Mutating a nanobody against PilP

The starting design was a 120-residue nanobody modelled against the type IV pilus assembly protein PilP from Rhodobacterales, possibly just one domain of it.

Target: MAESQTPKNVADTATIRAEIDLRRLSLLGVMGTEENPSALLRLPSGETAKVEPGTQVGRQVVAAIDDRGLALADHTGRTTWIQMPETRRGS

Starting nanobody: QVQLQESGGGLVQPGGSLRLSCTASESIYRFYLIGWYRQISGKERELVARILGSSKWIDYSDSVKGRFTITRDNTKNTVYLQMNSLKRGDTAVYYCNAIQPGRGSPGTIWGQGTQVTVSS

Computed backbone of the complex, before any changes:
């Protein structure tokens, strides 16, 4: 097992293009404006990535972000919704 | 309710060109993502080209890069797919697809599809 520390940019290209278990993705927070939303995701590796509409996550693309969640679209046009946890919205 | 209407499909010879249009019943500026997918007979539907509502990000499948161009005209609420150097393998039903804002989850909208047939 490798040490868990990685440079902040090393995972961007390789991890983004790899197949990712979407059930292991966590939506940590949403931020920005309605016009320029962004979100923080925890990847299956344990790393945190800041994403915006158009960011590639595995074989998906971030299609939308709002205050309740984040939509990923695959190459068939299928959408997966990742919901913001109740606890984070409540704080 | 938002609706998408495709047009421009038809029969064309190999090497020919077609331009598909997808017109929305409301402003496309509000869509998160809009684009084209195709279903080749006997295969799973696949991405052709898609564009973010902000218009700077465009995603093409490798099979169409350099031959197809997606563009958007916000004043006409229309997204175009210019298809050049068409091949028999491009024969498919082409669908327009959009993702719009929604409460809790975004809405996905599909058009009815338009047939493109590349045949000698």
């Amino acid at each position: 097992m490798a040490e868990s520390q990685t440079p902040k940019n090393v995972a961007d290209t390789a991890t983004i293009r790899a197949e990712i278990d979407l059930r292991r993705l966590s939506l940590l927070g949403v931020m920005g404006t309605e016009e320029n939303p962004s979100a923080l995701l925890r990847l299956p590796s344990g790393e945190t990535a800041k994403v915006e509409p158009g960011t590639q996550v595995g074989r998906q693309v971030v299609a939308a972000i709002d205050d309740r969640g984040l939509a990923l679209a695959d190459h068939t046009g299928r959408t997966t919704w990742i919901q913001m946890p109740e606890t984070r919205r409540g704080s | 309710q938002v609706q998408l209407q495709e047009s421009g499909g038809g029969l064309v010879q190999p090497g020919g060109s077609l331009r598909l249009s997808c017109t929305a019943s409301e402003s496309i500026y509000r869509f998160y993502l809009i684009g084209w997918y195709r279903q080749i007979s006997g295969k799973e539907r696949e991405l052709v080209a898609r564009i973010l509502g902000s218009s700077k990000w465009i995603d093409y499948s490798d099979s169409v890069k350099g031959r197809f161009t997606i563009t958007r005209d916000n004043t006409k609420n229309t997204v175009y797919l210019q298809m050049n150097s068409l091949k028999r393998g491009d024969t498919a039903v082409y669908y327009c697809n959009a993702i719009q804002p929604g409460r809790g989850s975004p809405g996905t909208i599909w058009g009815q599809g338009t047939q493109v047939t590349v045949s000698s």

Numbering runs sequentially along each chain, with no antibody scheme, and all mutations are in the nanobody. The structures and binding effects described here were computed, never measured.

The nanobody's framework residues Y37, E44, R45, L47 and W110 gathered around target H75, T76 and G77. In CDR1, Y32 and L33 lay against target A63, with Y32 also reaching target A64. In CDR2, R50 hydrogen-bonded to the backbone of target D74, while L52 and W57 covered target P53, G54 and V61. CDR3 ran along target A71, T79 and W81.

The first trial, R50Y/R103Y/G104Q, reduced predicted binding. No reliable pose emerged. The nanobody's R50 had bonded to target D74 and its G104 to target W81, so either replacement could have been costly.

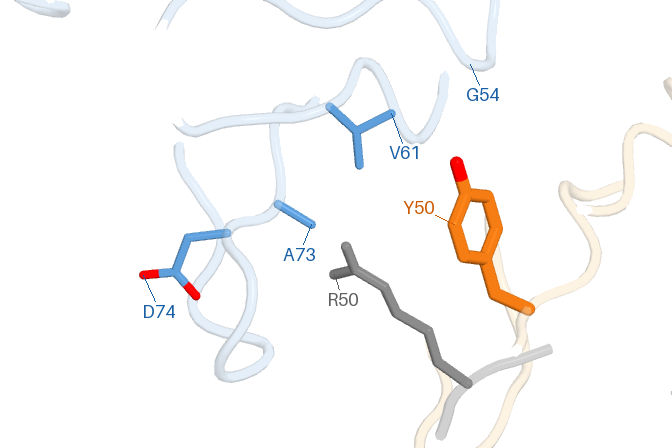
R50Y near target V61 and D74, with the old side chain gray, the new one orange and target residues blue. Dashes in these pictures mark polar contacts in a single prediction; only those that persist from model to model count as bonds in the text.

With Y32T/R103N, predicted binding was essentially unchanged. The smaller threonine gave up the tyrosine's packing on target A63 and A64, and N103 only grazed target R68. Nanobody I99 gained contact with target A63, perhaps compensating. The starting design remained the parent sequence.

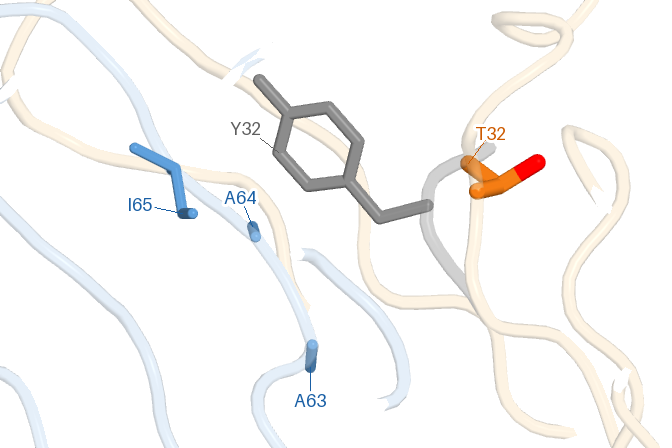
Y32T beside target A63, A64 and I65.

Y32I/W57T/R103Y was disfavored by the calculation. It replaced the aromatic rings covering target A63, A64, G54 and V61, but without a trustworthy pose the cause stayed unclear.

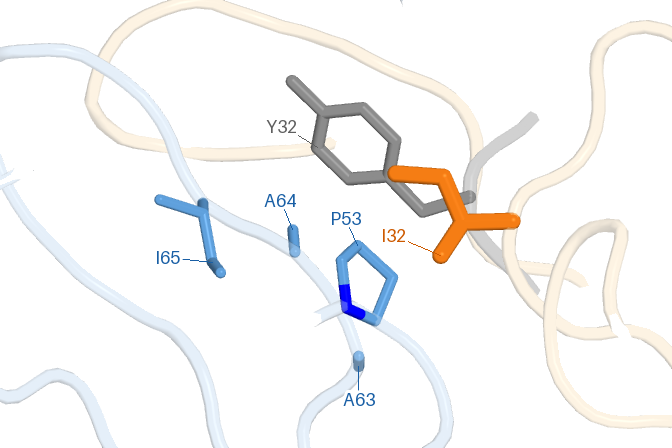
Y32I near target P53, A63 and A64.

S55R/P106A improved predicted binding and became the parent sequence. The contacts do not explain why: nanobody position 55 made no lasting contact before or after, and alanine lost the proline's packing on target A71 and W81. In this new parent, nanobody P101 rested on target A64 and W81, and G102 bonded through its backbone to target D66.

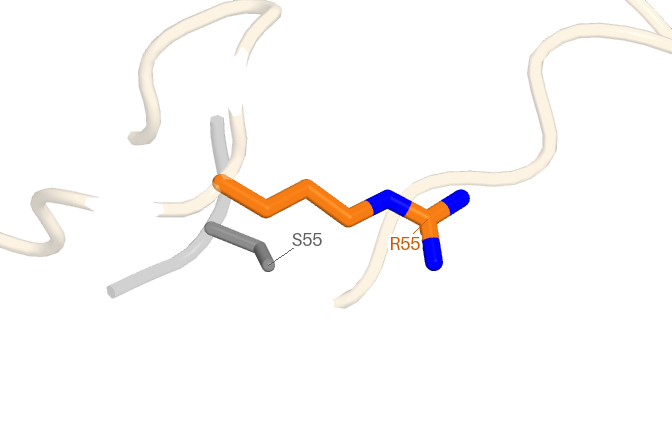
S55R, with no target residue close enough to draw.

R50Y/R103P sharply reduced predicted binding and left no dependable pose. Nanobody R103 had only brushed target D66, making the loss of R50's bond to target D74 a likely cause, though proline may also have distorted CDR3.

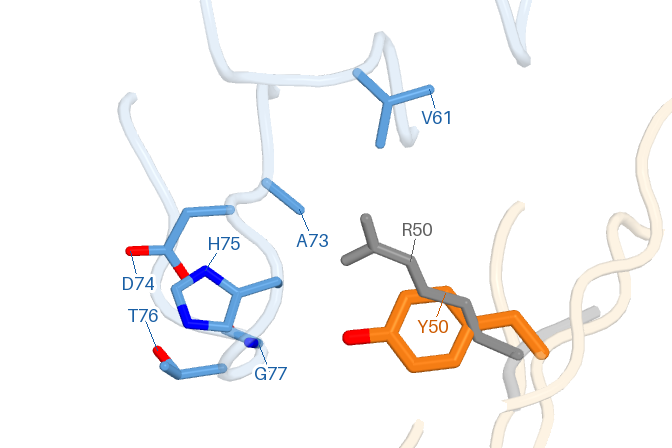
R50Y near target A73, D74 and H75.

The calculation strongly disfavored W57N/I99N/S105W. Polar asparagines replaced nonpolar side chains that had covered target G54, V61 and T79, while a bulky tryptophan replaced a serine next to target W81. Lost packing and crowding were both plausible, but the model settled on no convincing pose.

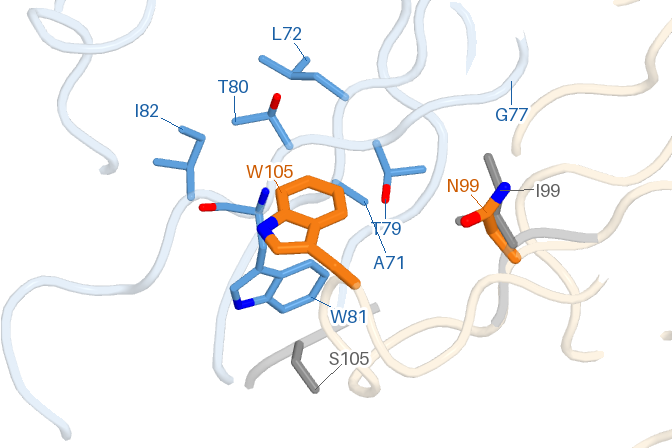
S105W and I99N laid onto the earlier pose, near target T79 and W81.

W57S/N97S/P101R left predicted binding about level, and the parent was kept. The pose shifted. Nanobody R101 formed a salt bridge with target E34 in place of the proline's packing on target A64 and W81. S57 only skimmed target P53 and G54, while nanobody L52 moved from target P53 to V61. The new contacts may have offset the lost ones.

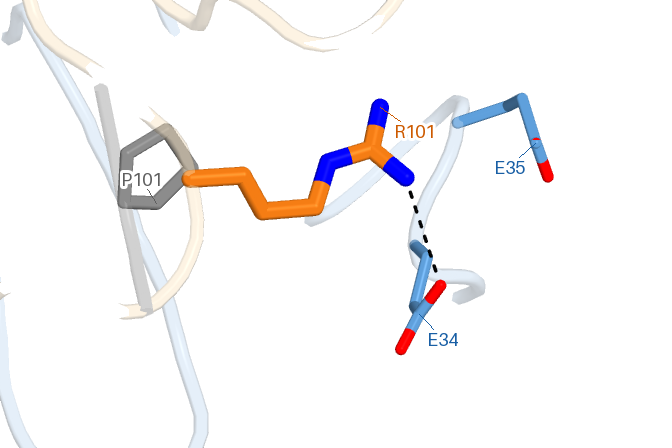
P101R near target E34 and E35, with the old binder laid onto the new pose.

Predicted binding fell with L33F/G102N. Phenylalanine met target A63 just as leucine had, but N102 lost the glycine's backbone bond to target D66. Glycine permits backbone shapes that other residues resist, which may have mattered here. A new bond from nanobody Y32 to target D66 was apparently not enough to compensate.

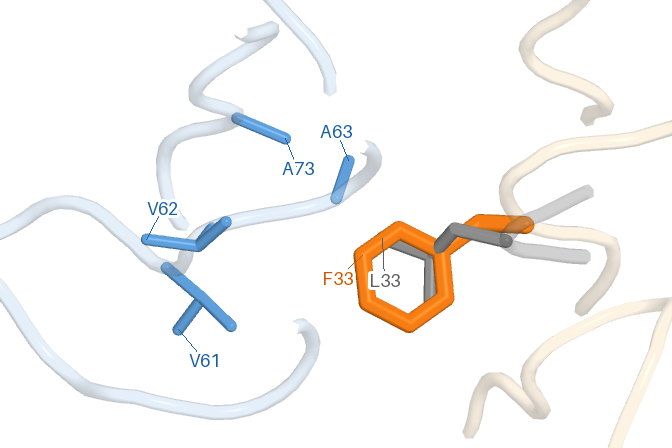
L33F beside target V61, A63 and A73.

Y32H/P101L/S105G was favored by the calculation and carried forward as the parent sequence. H32 packed against target A64, where the tyrosine no longer made steady contact. L101 kept the proline's contacts with target A64 and W81 and added D66, while G105 lightly touched target R68 and W81. The backbones of nanobody G102 and R103 now bonded to target R68, and G104 lost its bond to target W81. A longer nonpolar side chain and a more flexible loop may together have given a closer fit.

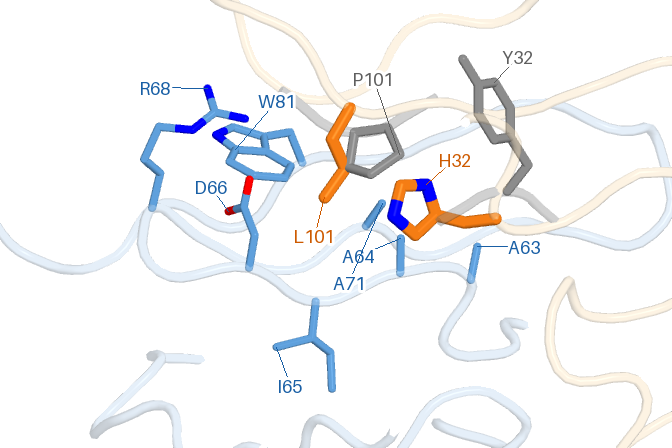
P101L and Y32H near target A64, D66, R68 and W81.

R50N/L101I/R103A brought a large drop in predicted binding. Isoleucine kept the leucine's contacts and added target I65. However, the shorter N50 no longer reached target D74, A103 lost the backbone bond to target R68, and nanobody L47 stopped packing on target H75. Those losses probably outweighed the added contact.

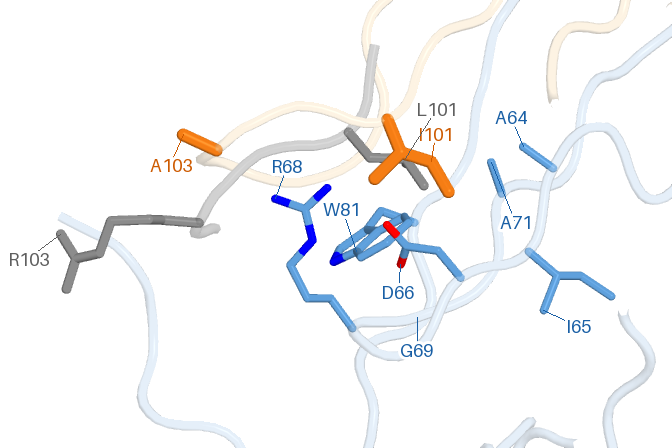
L101I and R103A near target I65, D66, R68 and W81.

Under L52Y/R103K/T108L, predicted binding was greatly reduced. Y52 and L108 still met target P53 and T79, respectively, but K103 lost the backbone bond to target R68 despite keeping the positive charge. Packing of nanobody L47 on target H75 and of I99 on target A63 also disappeared, suggesting that the larger side chains disturbed the fit.

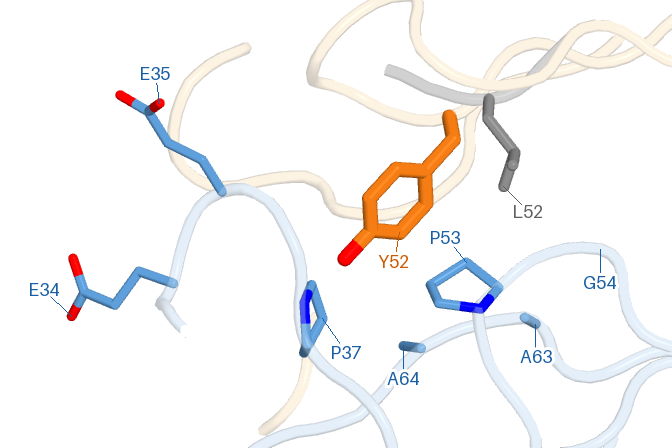
L52Y near target P53 and G54.

R50S/L52H was heavily disfavored. Histidine stayed against target P53, but serine was apparently too short to bond to target D74. The unmutated nanobody R103 also lost its bond to target R68, hinting that CDR2 changes could unsettle CDR3.

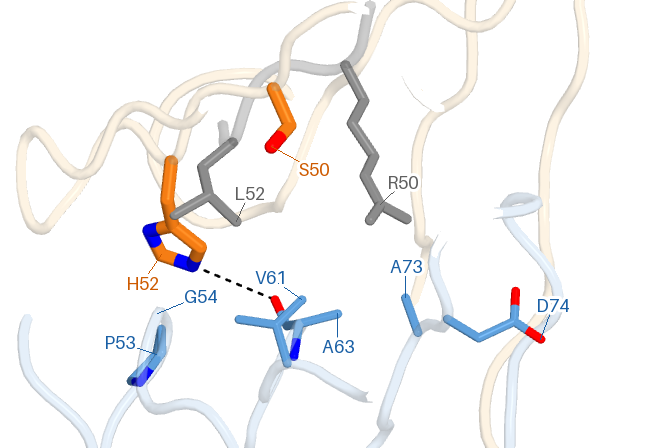
L52H and R50S near target P53, V61 and D74.

A106I/T108W lowered predicted binding. Alanine had by now settled against target W81, and isoleucine added contact with target A71. Tryptophan kept the threonine's packing on target T79 and added a hydrogen bond to it. Nanobody I99 lost target A63, so the extra bulk may have displaced CDR3, though the contacts explain this only partly.

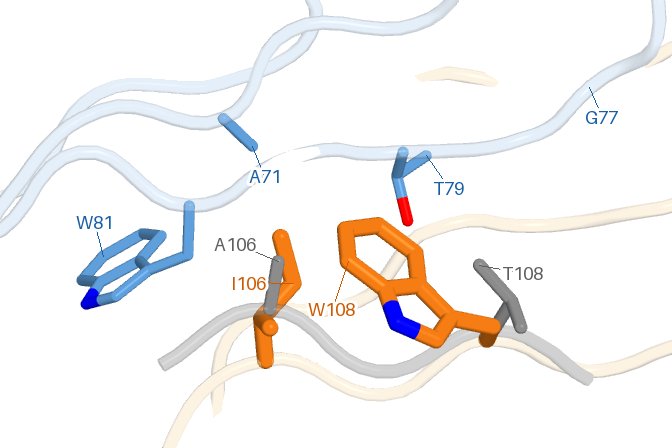
A106I and T108W near target A71, T79 and W81.

W57P/G104D made little difference to predicted binding, and the parent stayed. Proline abandoned the tryptophan's contacts with target G54 and V61, but nanobody I58 picked up the valine. D104 made no steady contact where glycine had grazed target R68, so no salt bridge formed. In the framework, Y37 gained a bond to target G77, while W110 lost contact with that residue and L47 lost its bond to target H75.

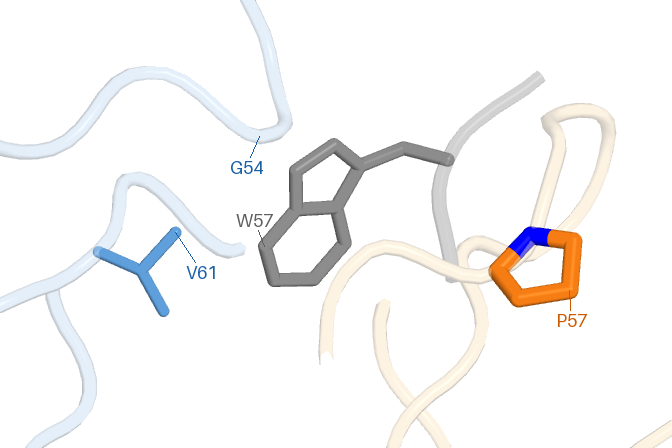
W57P beside target G54 and V61.

Predicted binding improved with G53R/I99V, which became the parent sequence. The smaller valine kept the isoleucine's packing on target A63 and T79. Nanobody R53 just reached target E34, where glycine had made no lasting contact. Charge attraction or an easier fit could have helped, but the pair was never separated.

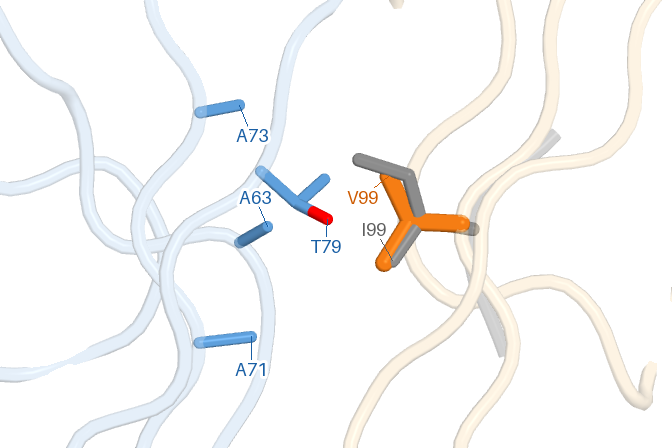
I99V among target A63, A71, A73 and T79.

The calculation disfavored R50L/W57V. Leucine cannot donate a side-chain hydrogen bond, and it traded the arginine's link to target D74 for a faint touch on target V61. V57 lost the tryptophan's packing on target G54 and V61, along with a bond to that glycine's backbone. Nanobody I58 gained target G54, but A106 and T108 came away from target W81 and T79.

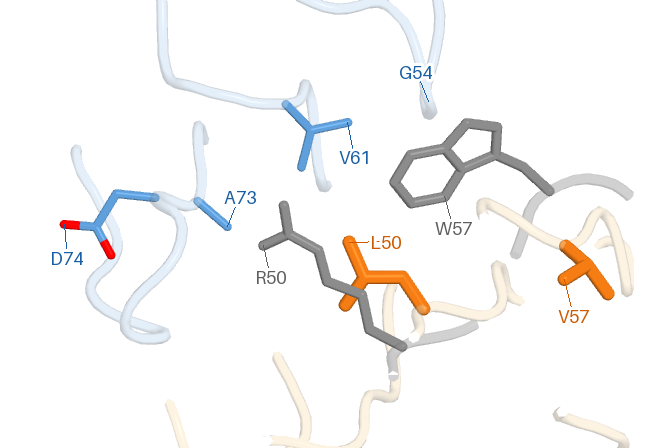
R50L and W57V near target G54, V61 and D74.

L33F/L52K/R53Y reduced predicted binding substantially, with no credible pose. It put a larger ring by target A63 and a charge by target P53, and removed the arginine near target E34. Any of these could have contributed.

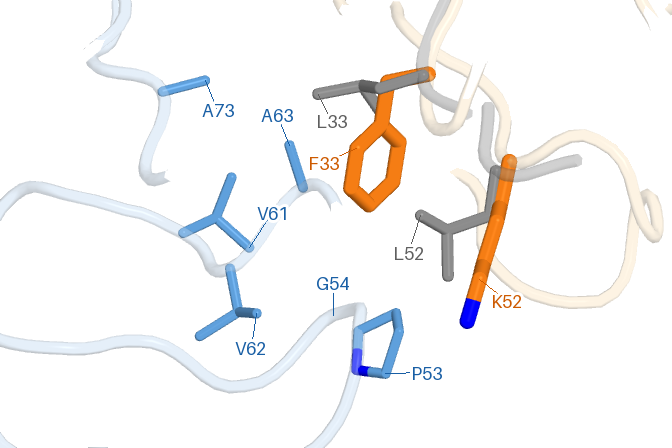
L33F and L52K laid onto the earlier pose, near target P53, V61 and A63.

The best design overall combined Y32H/G53R/S55R/I99V/P101L/S105G/P106A. Its predicted binding was far better than that of the start, and its interface was modelled with confidence.

Final nanobody: QVQLQESGGGLVQPGGSLRLSCTASESIYRFHLIGWYRQISGKERELVARILRSRKWIDYSDSVKGRFTITRDNTKNTVYLQMNSLKRGDTAVYYCNAVQLGRGGAGTIWGQGTQVTVSS

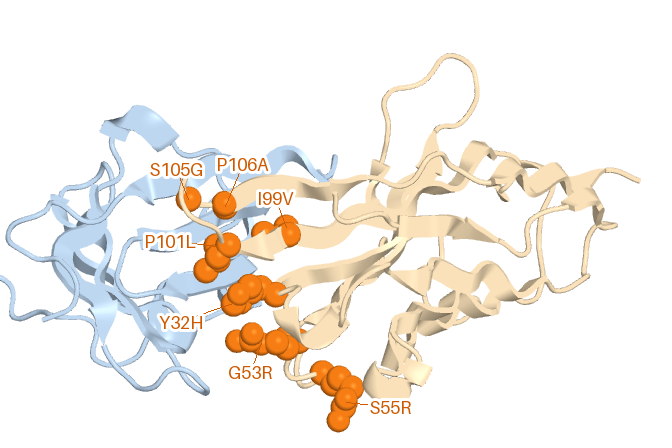
The final complex, with the target pale blue, the nanobody pale orange and side chains that differ from the start as orange spheres.

Because mutations always came in groups, the lessons for single positions are inferences. The predictions favor keeping the framework's Y37, E44, R45, L47 and W110 around target H75 to G77. They also favor a long hydrogen-bond donor at nanobody position 50 to reach the backbone of target D74: every variant that replaced this arginine was disfavored.

The target's strands appear to suit moderately sized, mostly nonpolar side chains. The favored set placed nanobody L33 and V99 on target A63, H32 on target A64, L101 across target A64, D66 and W81, A106 on target W81, and T108 on target T79. Nanobody L52 covered target P53, and the backbones of G102 and R103 held target R68. Nanobody W57 covered target G54 and V61, although two variants without it broke even.

The calculations argue against phenylalanine at nanobody position 33, aromatic or charged replacements at 52, bulkier residues at 108, and changes that break the CDR3 backbone bonds. They favor a binder that fits the strands without crowding them and keeps its hydrogen bonds to target D74 and R68.